Mutating a minibinder against a hemerythrin-like protein

The target is a hemerythrin-like domain-containing protein from Rhodospirillales.

Target sequence: MKNLQFFVPRSGKINVDKIDHDHDTIVAALDDVRKNIDNPEYRTVKKAREVGNLLLAHFKDEERLMSDYNYPYLHQHMVHHDQSLGTVYRILGECELRDQIGIEELRDLFRILIDDIFSADMAFSNYVLDRKRS

Starting binder sequence: MPRRLTRREAFDVYYAAMRVLIEFDLDYYFDPDFDDEQARAMIRSAAANYRSVDRFFSRHPGRSSDFYREKFSEFYRALIRLLRA

This is the structural model for those sequences.
């Protein structure tokens, strides 16, 4: 069996509306690229670049929110974001040079998002929840 | 016995357990229709890890423990649905 659909599982909900919305937007855009991977009329590599731009915007959204909450690990999180974006842009740049993107590159982009959700974003969610209930 | 975990301590336990799952190909865990014997074996191993982690958090109640316990429980329920498919 081969799983081709991308989605954010319920256990990945951060319970910060803007962040959860961004995650859903990115995954929907990534899955739209996947659905069209073999469609020559679909500008697949260009659309994958747009997913990368959504990730950049999302990381900036997170950093703004973390700053607003005085999140103590903001700078560590920003370093992680920079490393992730470096990987994203390397993948996309190689795909653009070859004018070709396959399912494995899409899975690499998805993994970057999932790693952010279940590690760094989850810790921020806990921090926000704790302050709201104090 | 029920010392509260700090946010850092609770996160460290949660992440150590999730890191094992993140090391596997996560799209196998999140496909409700997959039926791959190797992936099912990995999910059984993750389910066993969940029970260990859940037991640990139950011995240290508190806001952070409850938060990560619930998040891991949501993940566990998704894993169990995959095993029953």
């Amino acid at each position: 069996m081969k799983n081709l659909q991308f989605f954010v599982p319920r256990s990945g909900k951060i319970n910060v509306d803007k962040i959860d919305h961004d995650h859903d937007t990115i995954v929907a855009a990534l899955d739209d690229v996947r659905k069209n991977i073999d469609n020559p009329e679909y500008r697949t590599v260009k659309k994958a670049r747009e997913v990368g731009n959504l990730l950049l915007a999302h990381f900036k959204d997170e950093e703004r929110l973390m700053s607003d909450y005085n999140y103590p690990y903001l700078h560590q999180h920003m370093v992680h974001h920079d490393q992730s974006l470096g990987t994203v842009y390397r993948i996309l740049g190689e795909c653009e040079l070859r004018d070709q993107i396959g399912i494995e590159e899409l899975r690499d982009l998805f993994r970057i998002l999932i790693d952010d959700i279940f590690s760094a974003d989850m810790a921020f969610s806990n921090y926000v929840l704790d302050r709201k209930r104090s | 016995m029920p010392r509260r975990l700090t946010r850092r301590e609770a996160f460290d336990v949660y992440y150590a357990a999730m890191r094992v799952l993140i090391e596997f190909d996560l799209d196998y865990y999140f496909d409700p229709d997959f039926d791959d014997e190797q992936a099912r074996a990995m999910i059984r191993s993750a389910a066993a890890n969940y029970r260990s982690v859940d037991r640990f958090f139950s011995r240290h109640p508190g806001r952070s423990s409850d938060f990560y316990r619930e998040k891991f429980s949501e993940f566990y329920r998704a894993l169990i649905r995959l095993l029953r498919a």

Every structure here is a prediction, and every verdict on binding is computed from those structures rather than measured.

The first trial mutates the binder with F30W in helix 1 and R63H in helix 3. Neither old residue has reliable contacts, because the starting design cannot be placed on the target with confidence. Predicted affinity falls. The variant's position is also uncertain, so contacts offer no explanation.

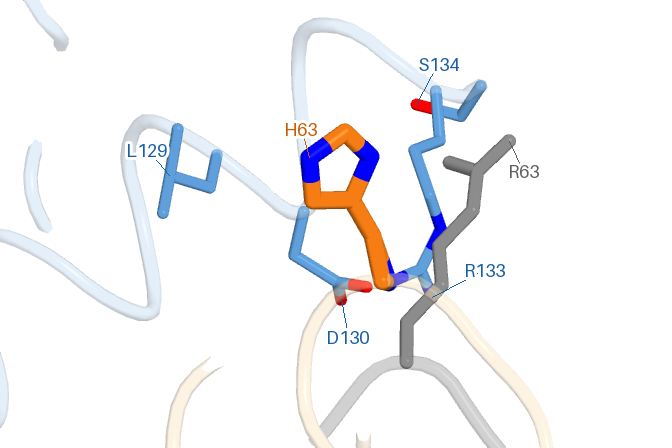
R63H near target L129, D130, R133 and S134, with the old side chain gray, the new one orange and target residues blue. Dashes in these pictures mark polar contacts in a single prediction; the text goes by what most predictions agree on, which may be fewer bonds.

Next come F24K in helix 1 and E74L in helix 3, again with no dependable contacts to start from. Were the binder to take on both, the expected result would be a loss of binding. No clear docking position emerges to show why.

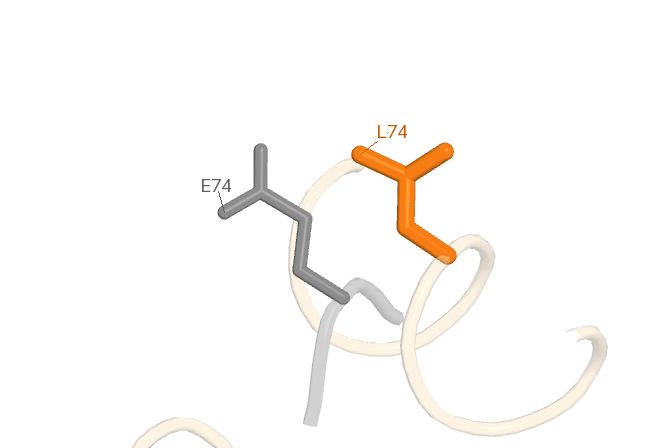
E74L, with the old binder laid onto the new pose and no target residue near enough to draw.

A78E replaces a helix 3 alanine whose partners are likewise unknown. The model makes this binder far more potent, and it becomes the current lead. It now docks convincingly, with E78 resting against target P9 and R10 and hydrogen bonding to the backbone of R10 and S11 and to the S11 side chain. A carboxylate is a good acceptor for backbone NH and hydroxyl groups, so it probably anchors the binder here.

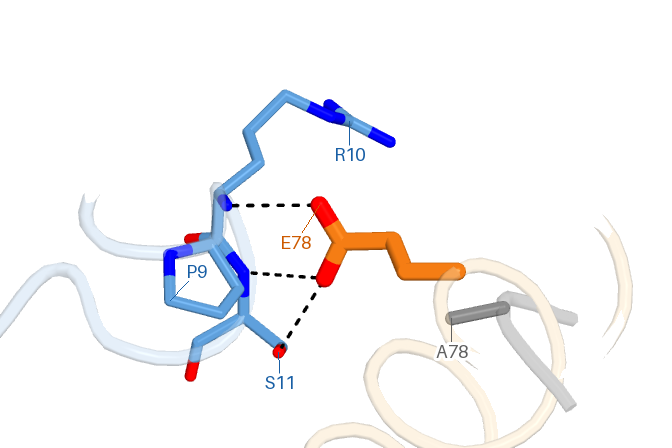
A78E with target P9, R10 and S11.

R8E, M18I and D25F all fall in helix 1. Binder R8 has no consistent partner, M18 lies against target F118, and D25 grazes target F6. The set is predicted to be beneficial and is carried forward. E8 hydrogen bonds to target Y73, I18 stays on F118, and F25 meets target P9, F110 and I114. Binder Y29 also gains contacts with target Q5, F7 and F110. An aromatic ring plausibly suits that greasy patch better than an acid, though the credit cannot be divided.

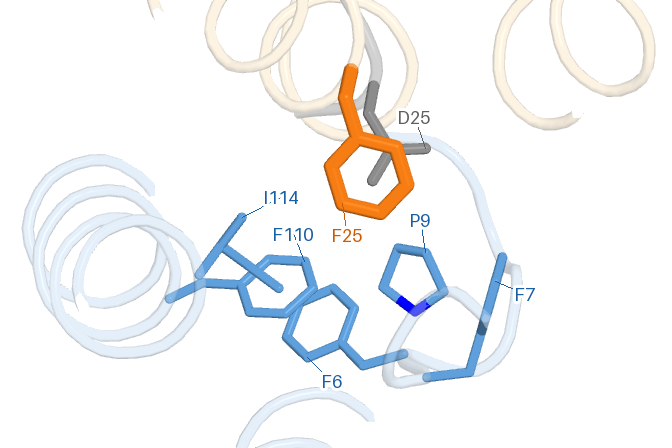
D25F with target F6, F7, P9, F110 and I114.

F30Q and Y68R replace two binder aromatics: F30 sits among target F6, L106, R107 and F110, and Y68 leans on target N126. In the prediction, the variant engages the target much less strongly than the current lead. R68 still reaches N126, but Q30 retains only R107. Losing hydrophobic packing at position 30 is a likely contributor.

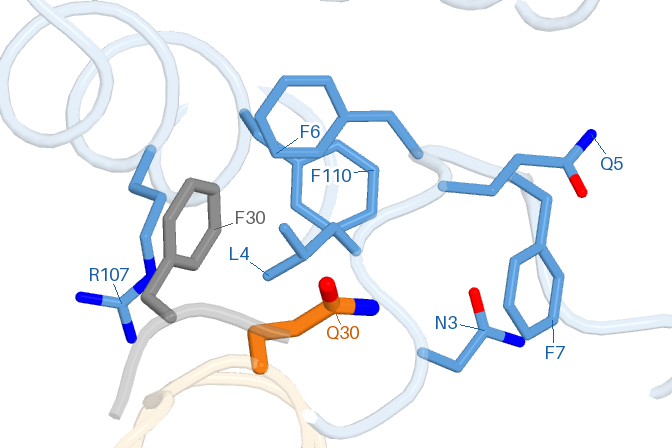
F30Q with target residues including F6, F7, R107 and F110.

F67W enlarges a helix 3 ring that lies across target M122, S125, N126 and L129. In this model, it appears to leave the binder worse at binding. W67 keeps the same neighbors, but hydrogen bonds from binder S64 to target N126 and from binder K71 to the target K13 backbone disappear. The bigger ring may nudge the helix out of place.

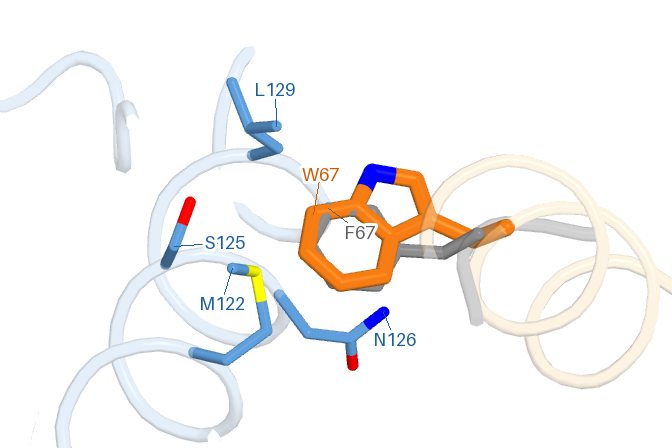
F67W with target M122, S125, N126 and L129.

E74H changes a binder glutamate that rests on target S11. Computed affinity diminishes against the current lead. H74 touches the same serine, so the contacts don't explain the drop, although the lost negative charge may matter.

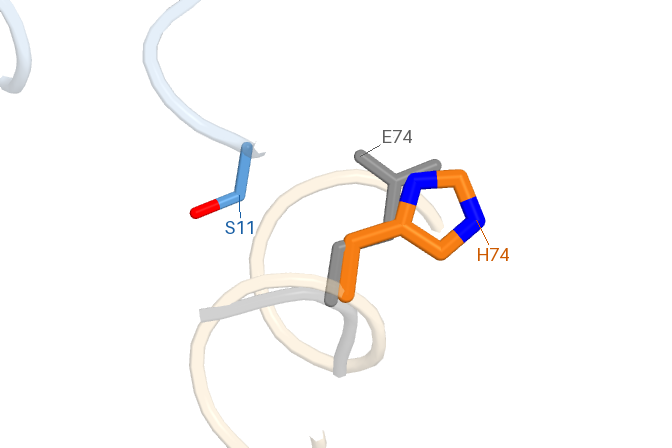
E74H with target S11.

F11A and D27E alter helix 1, where F11 covers target S119 and A123 and D27 forms a salt bridge with target R107. Together they would bring a large predicted loss of binding. Neither new residue holds a lasting contact. Alanine is presumably too small to cover the surface, while glutamate's extra length may misplace the charge.

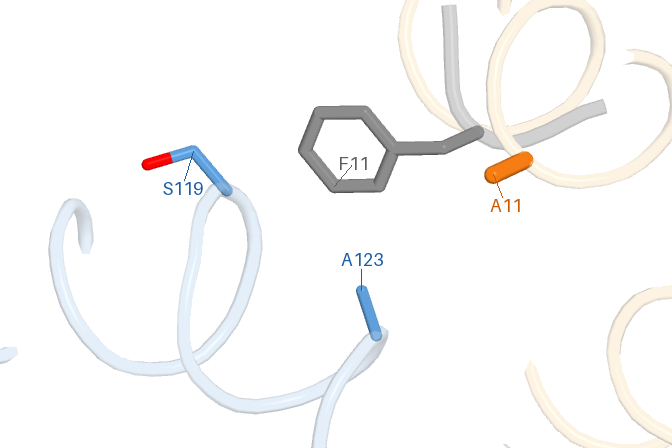
F11A with target S119 and A123.

D27E is now combined with K71S and E78K. Binder D27 pairs with target R107, K71 touches target M122 and bonds to the K13 backbone, and E78 grips target P9 to S11. The modelled binder is far less potent. E27 and K78 find no stable partner, and S71 only brushes target N126. Lysine cannot accept hydrogen bonds as glutamate does, which probably accounts for part of the damage.

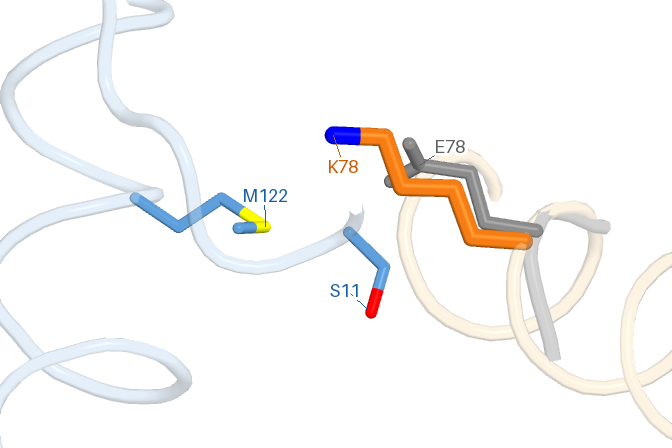
E78K with target S11 and M122, the old binder laid onto the new pose.

The next trial pairs Y29F with E70R. Binder Y29 contacts target L4, F6, F7 and F110 and bonds to the Q5 backbone, while E70 has no regular partner. The pair is computed to be beneficial and joins the current lead. F29 stays against L4, F6 and F7 and makes a backbone-to-backbone hydrogen bond with target K2, while R70 just grazes target L129. Dropping the hydroxyl may let the target's N-terminal segment settle differently, but neither mutation is tested alone.

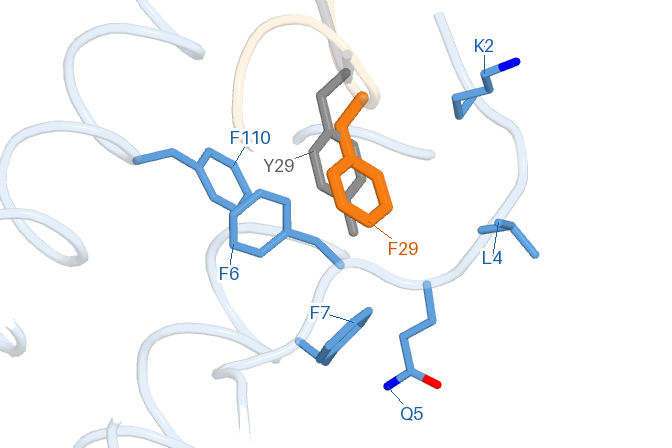
Y29F with target K2, L4, Q5, F6, F7 and F110.

R63K and E74R both sit in helix 3. Binder R63 forms a salt bridge with target D130 and lies against the like-charged R133, while E74 touches target S11. The variant is predicted to engage the target less strongly. K63 keeps the salt bridge but loses the packing, and R74 hardly reaches S11. Either the missing flat guanidinium at 63 or the reversed charge at 74 could be responsible.

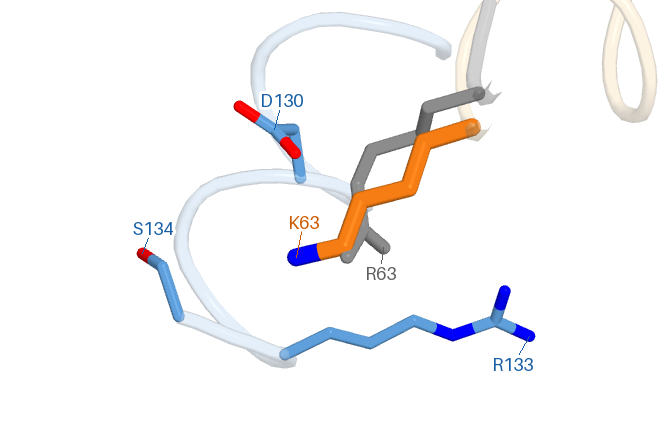
R63K with target D130, R133 and S134.

F30M swaps a ring that now contacts target M1, F6, R34, L106, R107 and F110. In the model, this leaves the binder worse at binding. M30 keeps F6, R107 and F110 and adds F7, but lets go of M1, R34 and L106. Binder E23 also loses its salt bridge to R107. Hydrophobicity alone seems insufficient, suggesting that shape matters here.

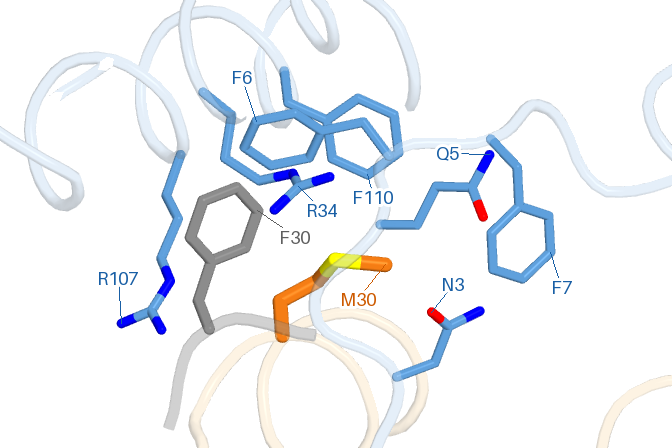
F30M with target residues including F6, F7, R34, R107 and F110.

E23Q and Y68K replace the binder glutamate that bridges target R107 and R111 and the tyrosine resting on target N126. Predicted affinity drops sharply. Q23 keeps only a hydrogen bond to R111, and K68 has no persistent contact. A neutral amide cannot balance the arginines' charge, though the lost ring may also contribute.

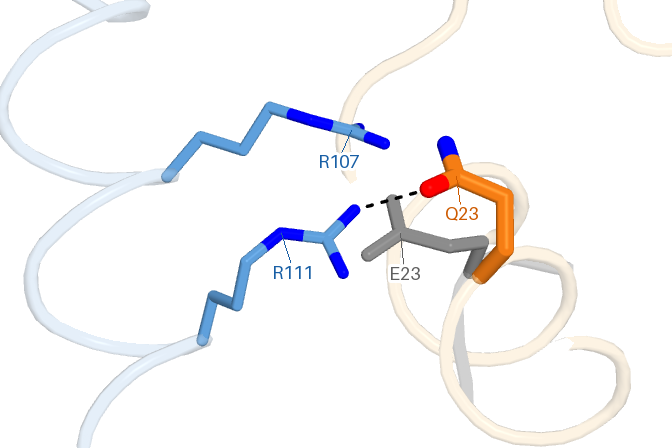
E23Q with target R107 and R111.

F30W returns on its own, replacing the ring nestled among target M1, F6, R34, L106, R107 and F110. The expected result is a loss of binding. W30 gains packing and a backbone bond at target L4 but leaves M1, R34 and L106. Binder E23 and D27 lose their salt bridges to R107, which pairs with binder D31 instead. As with methionine and glutamine, the fit seems poorer than phenylalanine's.

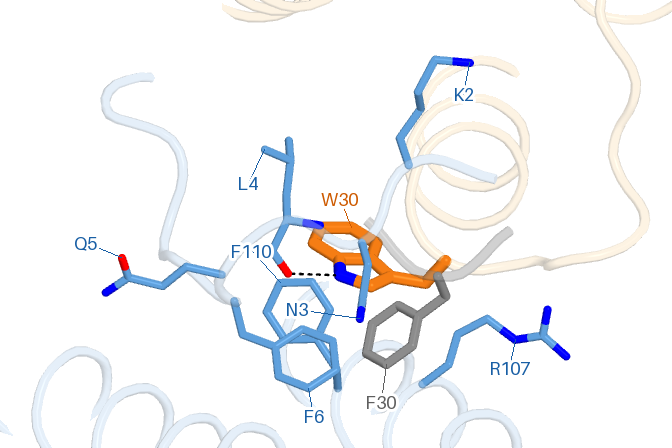
F30W with target residues including L4, F6, R107 and F110.

F25V, R63H and F75T arrive together. Binder F25 lies on target F6, F7 and P9, R63 on target D130 and R133, and F75 on target P9 and F118. The model rates this binder far less potent. V25 loses steady contact, and T75 keeps F118 but exchanges P9 for a hydrogen bond to target S11. H63 trades its salt bridge for hydrogen bonds to target N126 and the D130 backbone. The new polar contacts apparently cannot make up for the lost rings and charge.

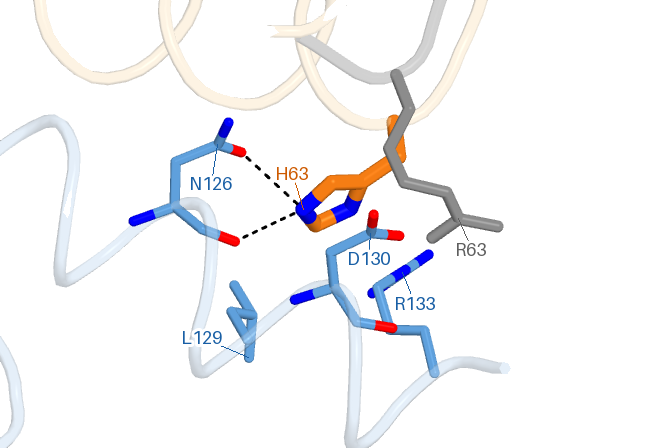
R63H with target N126, L129, D130 and R133.

In the trial of Y28W, P32S and E78R, binder Y28 starts against target K2 and L4, the loop residue P32 skims target M1, and E78 bonds to target R10 and S11. The set is predicted to be strongly detrimental. W28 and S32 keep their predecessors' contacts, whereas R78 merely brushes target F7. Losing the glutamate anchor is the likeliest cause, consistent with the E78K trial.

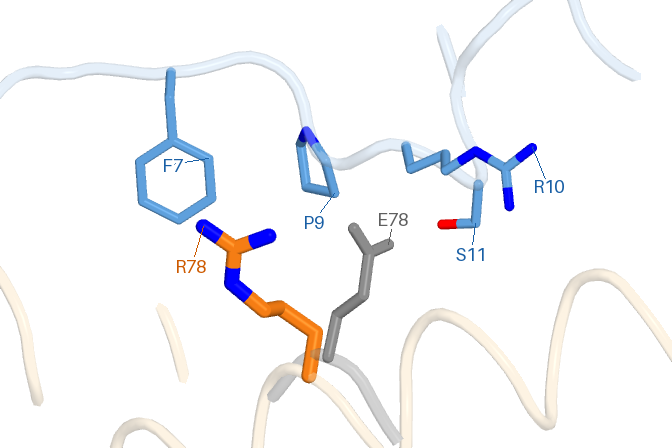
E78R with target F7, P9, R10 and S11.

R7M and F67D change a binder arginine paired with target D130 and the ring spanning target M122, S125, N126 and L129. The modelled variant engages the target far less strongly. M7 rests on target Y127 and D130 without a salt bridge. D67 pairs with target R133, but gives up the ring's packing and sits near the like-charged D130. Both mutations plausibly cost something.

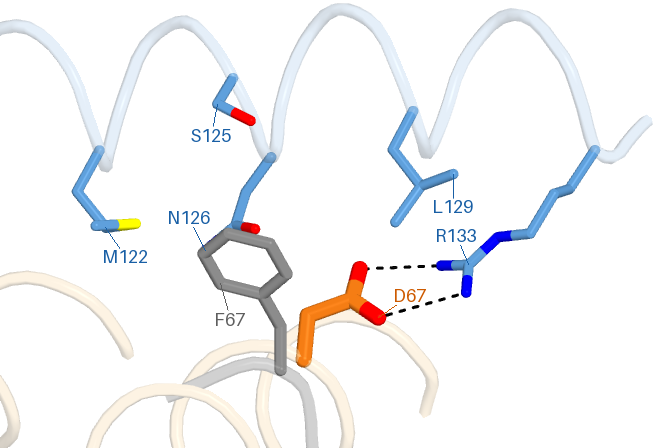
F67D with target M122, S125, N126, L129 and R133.

I18H replaces a helix 1 isoleucine lying against target F118. In this model, the binder appears worse at binding. H18 still touches F118, but binder Y14 no longer packs there. The patch probably prefers a nonpolar side chain that leaves its neighbor undisturbed.

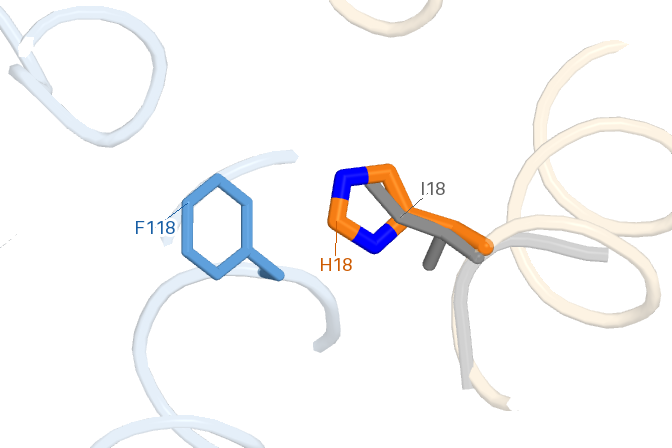
I18H with target F118.

E74D shortens the binder acid resting on target S11. Predicted affinity is about the same, and the current lead stays. D74 has only a glancing contact with S11. Since histidine fared worse, as did the variants containing leucine or arginine here, charge may matter more than this contact.

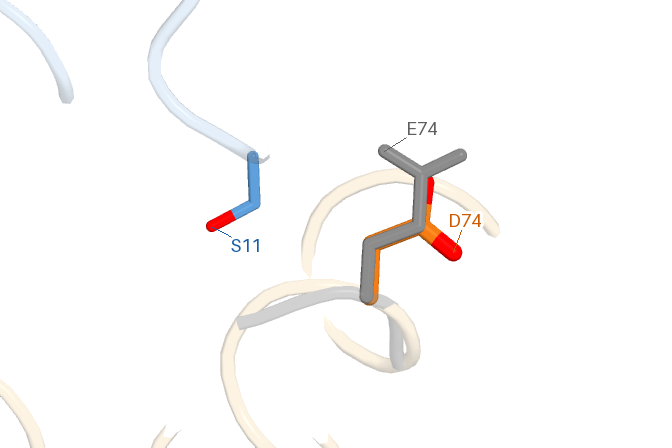
E74D with target S11.

The best design overall carries R8E, M18I, D25F, Y29F, E70R and A78E. It has a confidently modelled interface and is predicted to bind far better than the start.

Final binder sequence: MPRRLTREEAFDVYYAAIRVLIEFFLDYFFDPDFDDEQARAMIRSAAANYRSVDRFFSRHPGRSSDFYRRKFSEFYRELIRLLRA

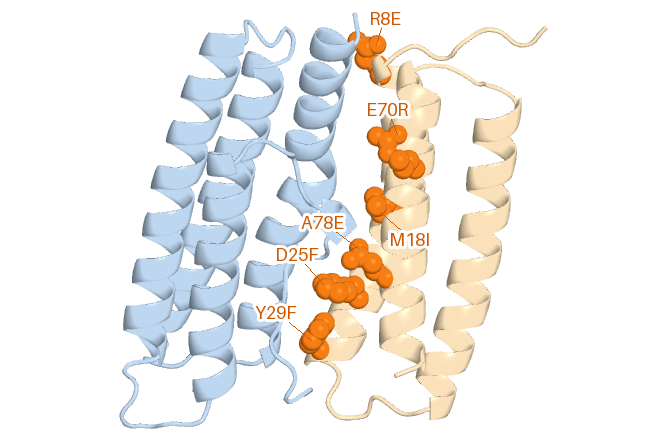
The final complex, with the target pale blue, the binder pale orange and side chains that differ from the start as orange spheres.

Against this target, the predictions most clearly favor glutamate at binder position 78, bonding to target R10 and S11. They also favor hydrophobic coverage from helix 1: F25, F29 and F30 around target F6 and its neighbors, I18 on target F118, and F11 on target S119 and A123. In helix 3, phenylalanine suits position 67, and rings at 68 and 75 appear useful, though those two were only changed alongside other mutations.

Around that core, the predictions favor complementary charges: binder E23 and D27 facing target R107, with E23 also reaching R111, and binder R7 and R63 facing target D130. This evidence too comes from combined mutations. Position 74 accepts either acid. What they suggest avoiding is a positive charge at 78, tryptophan at 30 or 67, methionine at 30, histidine at 18 or 74, and small or polar replacements for the rings that carry the interface.